# Designing a minibinder against a DUF4262 domain-containing protein

The target, a DUF4262 domain-containing protein from Actinomycetes: MLLPPVRAPCGRPGRTRRPHSRERDRPRLARDVCRSRDEAPADWAYSISLWHTLRSPEVCIFGLRVETMMSVLNVAGREIRNGHLLGSDQRRDDILNGYSVAVRPVHPSWYRSFFGAGIDFYQAPLFPIMHLFWPGKAGRFPWDDRAQEYCRASQPQLWSSKNETRVCNVERCGGVRQLRGW

The starting minibinder: MEKLKELKRRYDEELEKNGEKMSQEEANKLMVEFFAEGQEIAEETGDDDEDLLEAFEEFYDKLNLFFSKQIL

The predicted pose of the binder on its target:
Amino acid sequence: MLLPPVRAPCGRPGRTRRPHSRERDRPRLARDVCRSRDEAPADWAYSISLWHTLRSPEVCIFGLRVETMMSVLNVAGREIRNGHLLGSDQRRDDILNGYSVAVRPVHPSWYRSFFGAGIDFYQAPLFPIMHLFWPGKAGRFPWDDRAQEYCRASQPQLWSSKNETRVCNVERCGGVRQLRGW
Amino acid sequence: MEKLKELKRRYDEELEKNGEKMSQEEANKLMVEFFAEGQEIAEETGDDDEDLLEAFEEFYDKLNLFFSKQIL
């Protein structure tokens, strides 16, 4: 049974555990659409409950219109329910119409920055997340030096640790060195 | 903390057993298994979020070498 999408607000993490009664009374799948102009380079959305219901990583995507991001998450959810799990290093042509998407995991150091509602739902930061990257013009992904600025800037490379480099402004640049300009 | 330490030890051994040749599919599978077991430990023991996140970050950093090969 494919879980319906749910618009969940960005919440703060909780520490209370309620494994049974709360699960029965809540929607089984939710999507969280968050906007932050100061901390995030673009809008983003992610699923909540794919891990709970299907033991699949949650799925996130950055930098598209909200309607498009929600549609992508719904398609990914259907593929996962049909047994087509997302894994790192995949290129998928069946998720975003007309485009190949690339899949990478999210490093846990970013969970409090972008995935607080997921932490609150699971009452712990222990759930895997896969990040879908879309290509810009000429099929170029954000890690290609020739990719368009919005493609690179709106899709932070969350598979690297937030603290991967010793640069003092890494968090202000939204992630890895490709977004820092140095 | 003792169950979390044992979990970390078991998964470090698994990474060593597979060496530098673990496929991306195998690495994804280990990541999922680590999350599932870590979540059960957290439910049983009530360990603090910071301790859990730190343990996962340590394991993920080791595993990230396998996740990063194809893009870097």

Every structure and change in binding described here is a computational prediction, not an experimental observation.

## Trial 1: D49W/I71L

In your view, is D49W/I71L a gain or a loss for binding? Seemingly a gain: it is predicted to beat the starting design and becomes the incumbent.

On the binder's third helix, Asp49 lies against the target's Pro125, while Trp49 also reaches Arg112 and Ala124. In the binder's tail, Leu71 keeps isoleucine's contacts with target Arg104 and Trp159 and adds Trp143. Either mutation could help by covering more nonpolar surface, but their effects cannot be separated.

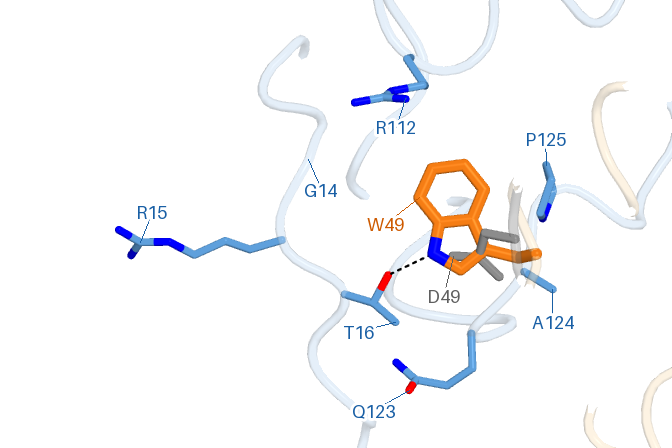
D49W near target Arg112, Ala124 and Pro125, with the old side chain gray, the new one orange and target residues blue. These views use one predicted model apiece and draw its polar contacts as dashes; the discussion ignores those that don't recur across predictions.

## Trial 2: W49V/F67I

Does W49V/F67I improve binding to the target? No, it makes predicted binding worse, and the incumbent stays.

Binder Trp49 covers target Arg112, Ala124 and Pro125, and Phe67, late in the third helix, rests on target Ser88 and Pro105. The variant cannot be placed reliably, so its contacts are unknown. Both replacements are smaller and beta-branched, which may cost reach and helix stability.

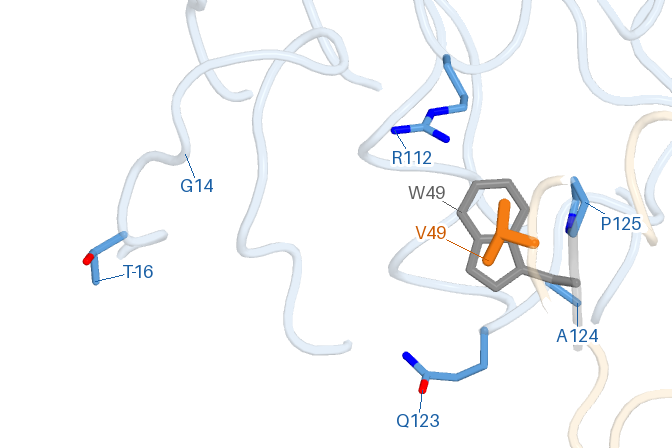
W49V beside target Arg112, Ala124 and Pro125.

## Trial 3: A36W/Q39I

Does A36W/Q39I represent an improvement in binding? No, the prediction is a large regression, and both mutations are dropped.

On the binder's second helix, Ala36 sits against target Trp51, and Gln39 hydrogen-bonds to target Trp51 and Arg55. No trustworthy arrangement emerges for the variant. Tryptophan may crowd a space suited to alanine, and isoleucine's side chain cannot make hydrogen bonds; either could be responsible.

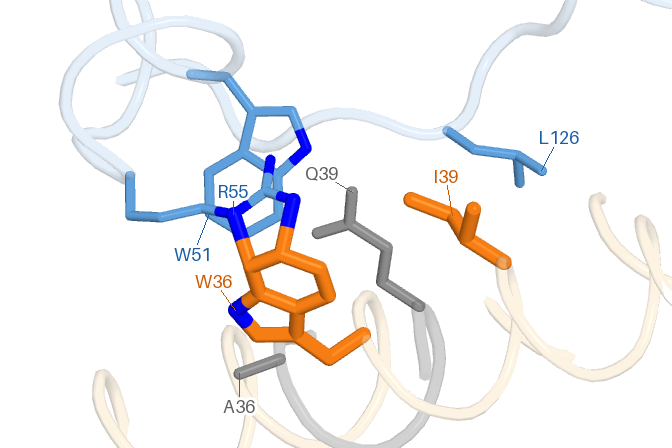
A36W/Q39I with target Trp51, Arg55 and Leu126.

## Trial 4: N28H/L72Y

Would you call N28H/L72Y a gain or a loss? Seemingly a loss in predicted binding, so the incumbent remains.

Asn28, on the binder's second helix, lies against target Gly87 and Ser88 and hydrogen-bonds to the Ser88 backbone. The binder's terminal Leu72 only grazes target Trp143. Histidine may fit that target loop poorly, but the variant's position is uncertain and neither mutation is tested alone.

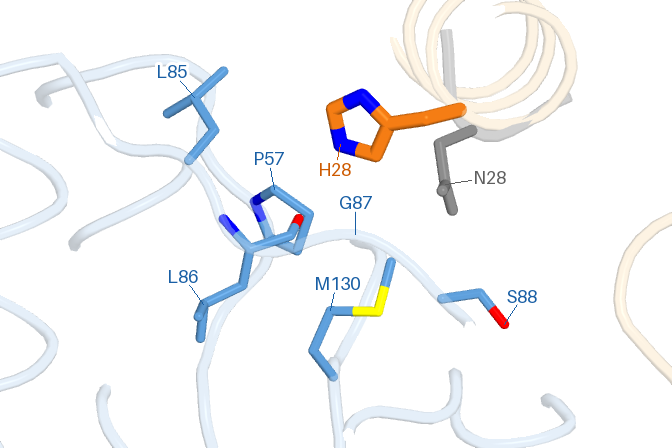
N28H overlaid on the earlier design's pose, near target Leu86, Gly87 and Ser88.

## Trial 5: F67Y

Does F67Y improve binding? No, predicted binding worsens, and phenylalanine stays.

Binder Tyr67 touches target Ser88 and Pro105 just as Phe67 does, so the contacts do not explain the loss. One possibility is that the added hydroxyl gives up water without finding a partner.

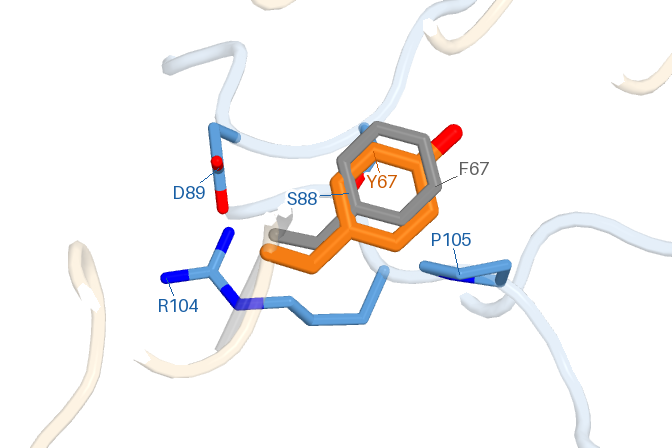
F67Y beside target Ser88, Asp89, Arg104 and Pro105.

## Trial 6: Q39S

Is the Q39S variant an improvement? No, it is a predicted regression and is set aside.

Binder Gln39 hydrogen-bonds to target Trp51 and Arg55, whereas the serine variant yields no dependable model of the complex. Serine is polar too, but probably too short to span the gap. Together with the Ile39 variant, this suggests that the position needs both length and hydrogen-bonding ability.

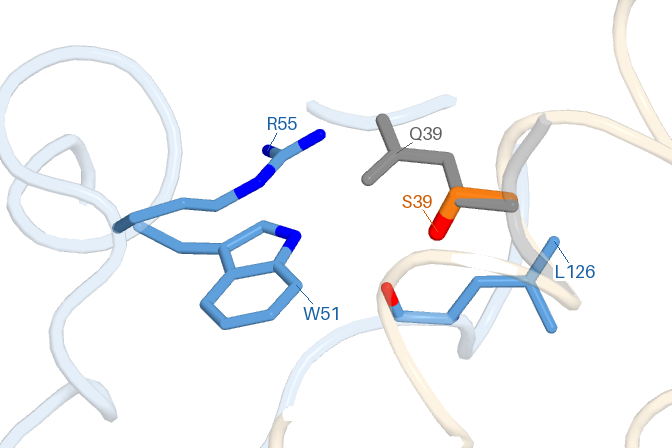
Q39S overlaid on the earlier design's pose, with target Trp51, Arg55 and Leu126.

## Trial 7: L53F

Is L53F, in your view, a gain or a loss? Seemingly a gain in predicted binding, making this the new incumbent.

On the binder's third helix, Leu53 rests on target Pro125, while Phe53 extends to Pro108, Tyr111 and Leu126 as well. Nearby, binder Phe56 trades target Leu126 for Pro108. The broad aromatic ring probably fills the space among the target's prolines and tyrosine better than leucine does.

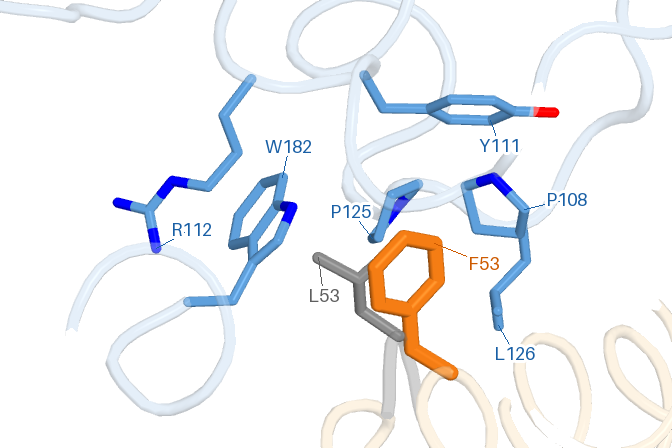
L53F among target Pro108, Tyr111, Pro125 and Leu126.

## Trial 8: F35M

Does F35M improve binding to the target? Yes, according to the prediction, and it is carried forward.

On the binder's second helix, Met35 meets the same target residues as Phe35: Trp51, Leu126, Phe127 and Pro128. Binder Asn28 even loses its hydrogen bond to the target's Ser88 backbone. The contacts leave the gain unexplained, though flexible methionine may settle into this nonpolar patch more easily than a rigid ring.

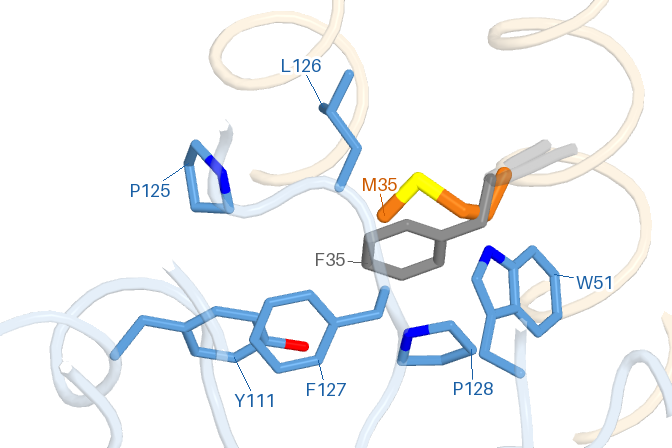
F35M with target Trp51, Leu126, Phe127 and Pro128.

## Trial 9: F67Y

Does F67Y represent an improvement on the current incumbent? No, it is again a predicted regression and is dropped.

Here binder Phe67 and Tyr67 each lean on target Pro105 alone. The contacts again offer no explanation, but a loss in both backgrounds suggests that the hydroxyl itself is unwelcome.

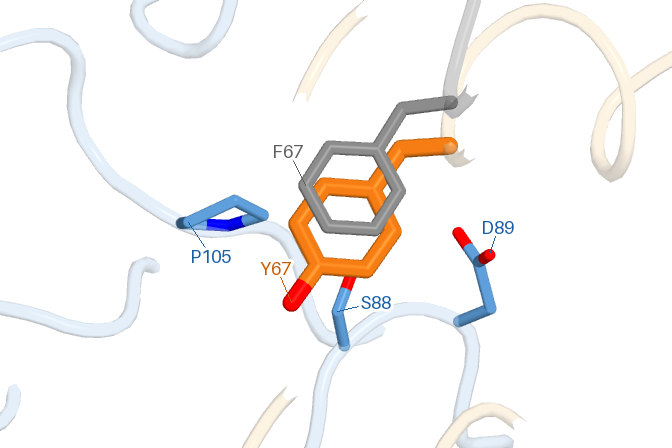
F67Y near target Ser88, Asp89 and Pro105.

## Trial 10: W49M

Would you judge W49M a gain or a loss? Seemingly a gain: binding is predicted to improve, and the variant becomes the incumbent.

Binder Trp49 now lies on target Ala124, Pro125 and Leu126; Met49 exchanges Leu126 for Ile119. Binder Glu50 gains a salt bridge to target Arg112, Leu52 reaches target Pro125, and Asn28 recovers its hydrogen bond. Meanwhile, binder Val32 leaves target Pro57, and Phe53 leaves target Leu126.

Across the Asp49, Trp49, Val49 and Met49 variants, a long nonpolar side chain appears to suit this site. Slender methionine may also give its neighbours more room.

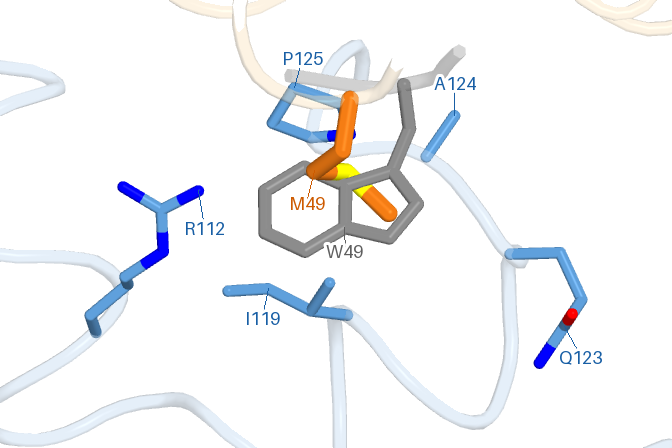
W49M near target Ile119, Ala124 and Pro125, with the old binder overlaid on the new pose.

## Trial 11: M31A

Does M31A improve binding? No, it makes predicted binding far worse, so methionine is kept.

Met31, on the binder's second helix, presses against target Pro128, while Ala31 makes no lasting contact. The binder shifts, and its Asn28 loses target Gly87 and Ser88, including the backbone hydrogen bond. Methionine probably acts as an anchor that holds this end of the helix in place.

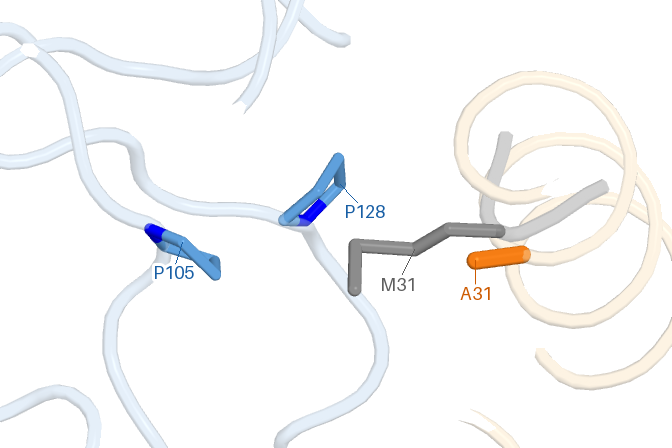
M31A with target Pro105 and Pro128.

## Trial 12: D12A/F56A

Does D12A/F56A represent an improvement? Yes, a predicted improvement, and both mutations join the incumbent.

Position 12, on the binder's first helix, has no stable target contact before or after. Binder Phe56 touches target Pro108, Tyr111, Pro125 and Leu126, but Ala56 keeps only Pro108. Binder Glu57 gains target Ser109, while binder Met49, Phe53 and Tyr60 lose target Pro125, Pro108 and Pro105, respectively.

These mostly lost contacts do not account for the gain. Ala56 might relieve crowding beside Phe53, or Ala12 might stabilize its helix, but neither is tested alone.

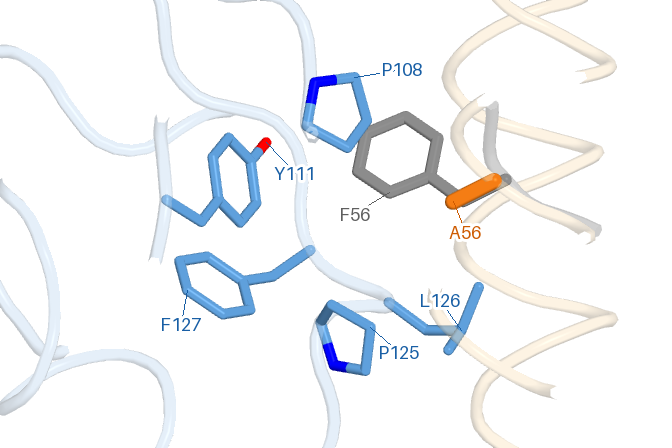
F56A near target Pro108, Tyr111, Pro125 and Leu126.

## Trial 13: G38A/L63F

Is G38A/L63F a gain or a loss, in your view? Seemingly neither: the prediction is a wash, and the incumbent stands.

On the binder's second helix, Gly38 only brushes target Leu126, whereas Ala38 settles against it. Binder position 63 stays clear of the target as either residue, and binder Met31 picks up target Pro105. The added packing may be too modest to matter, or the mutations may offset each other.

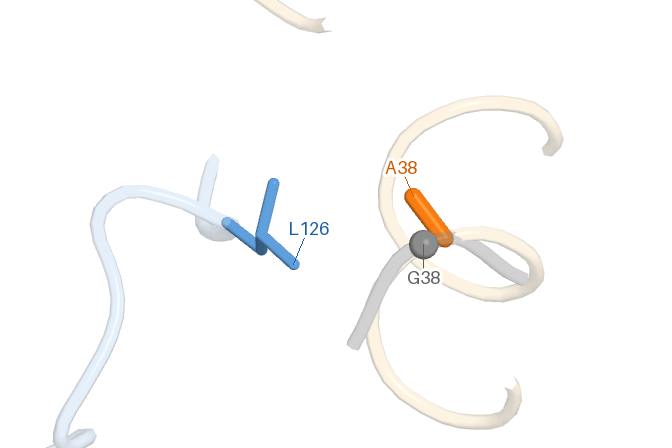
G38A beside target Leu126.

## Trial 14: E25D

Does E25D improve binding to the target? No, it is predicted to be roughly neutral and is not kept.

Neither Glu25 nor Asp25, on the binder's second helix, holds a contact with the target, although binder Leu71 gains one with target Arg104. Shortening a side chain outside the interface while keeping its charge would be expected to change little.

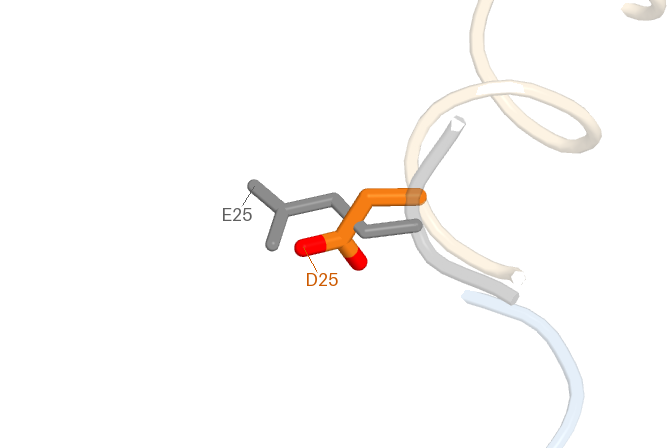
E25D, with no target residue close enough to be drawn.

## Trial 15: Q24S

Is the Q24S variant an improvement? No, predicted binding is neither better nor worse, and glutamine stays.

Gln24, early in the binder's second helix, touches target Asp89; Ser24 keeps that contact and adds a hydrogen bond. Binder Phe67 gains target Ser88 and Pro105, and Leu71 gains target Arg104. A hydrogen bond at the rim of the interface may merely replace one with water.

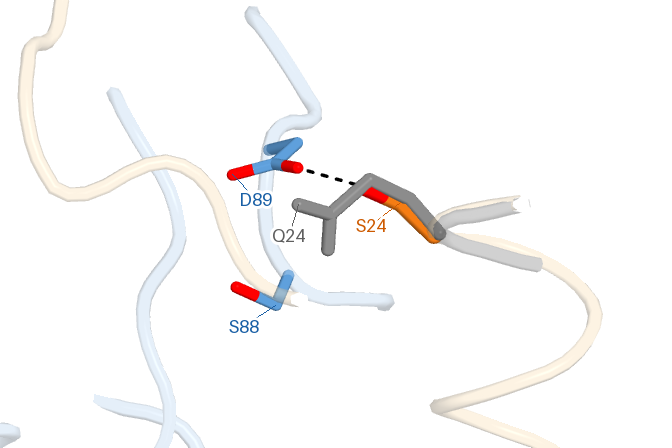
Q24S beside target Ser88 and Asp89.

## Trial 16: L52G/L72N

Would you call L52G/L72N a gain or a loss? Seemingly a large loss in predicted binding, and neither mutation is kept.

On the binder's third helix, Leu52 covers target Pro125 and Leu126, which Gly52 scarcely reaches. At the binder's tail, Asn72 gives up leucine's faint contact with target Trp143. New contacts from binder Met49 to target Gln123, and from Tyr60 to target Pro105 and Val106, do not compensate. Glycine is the likelier cause, since it removes nonpolar packing and tends to loosen helices, but the pairing leaves this unproven.

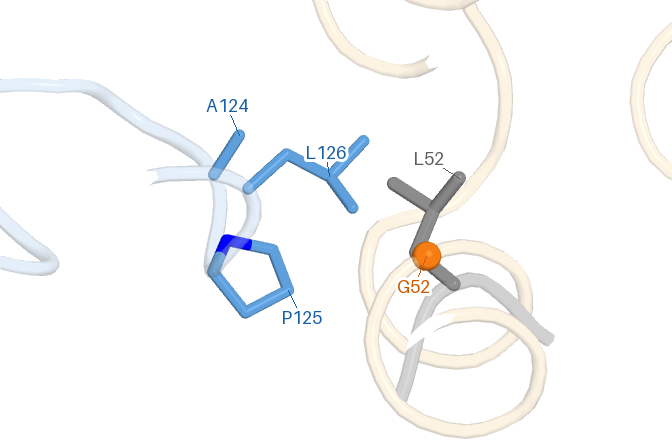
L52G near target Ala124, Pro125 and Leu126.

## What this target wants from a binder

The best design overall comes from trial 12 and carries D12A/F35M/D49M/L53F/F56A/I71L. It is predicted to bind far better than the start, with a confidently modelled interface.

Its sequence: MEKLKELKRRYAEELEKNGEKMSQEEANKLMVEFMAEGQEIAEETGDDMEDLFEAAEEFYDKLNLFFSKQLL

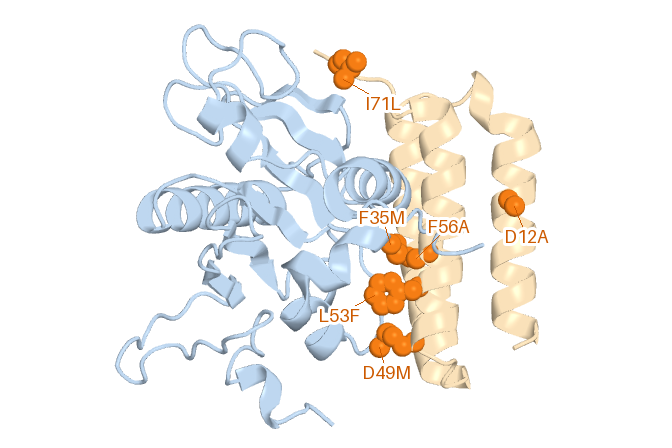
The final complex, with the target pale blue, the binder pale orange and side chains that differ from the start shown as orange spheres.

The predictions favor nonpolar coverage of the target's Ala124 to Pro128 loop and its surroundings. From the binder's second helix, Met31 meets target Pro128 and Met130, Met35 lies between target Trp51 and the loop, and compact Val32 and Ala36 rest on Trp51. From the third helix, Met49 reaches target Ile119 and Ala124, Leu52 covers target Pro125 and Leu126, and aromatic Phe53 meets target Tyr111, Arg112, Ile119 and Pro125. Bulk is not always preferred: methionine outperforms aromatic residues at binder positions 35 and 49, and alanine is enough at 56.

Around this core, the predictions favor long, polar Gln39 for hydrogen bonds to target Trp51 and Arg55. Binder Glu50 pairs with target Arg112, Asp61 hydrogen-bonds to target His107, and Asn64 to the target's Trp159 backbone. Binder Glu57 and Tyr60 lie along target His107 and Pro108. Apart from Gln39, these residues are never mutated, so their importance is untested.

The predictions argue against alanine at binder position 31, serine at 39 and tyrosine at 67. Glycine at 52, tryptophan at 36, isoleucine at 39 or 67, valine at 49 and histidine at 28 are also suspect, though each is tried only alongside another mutation.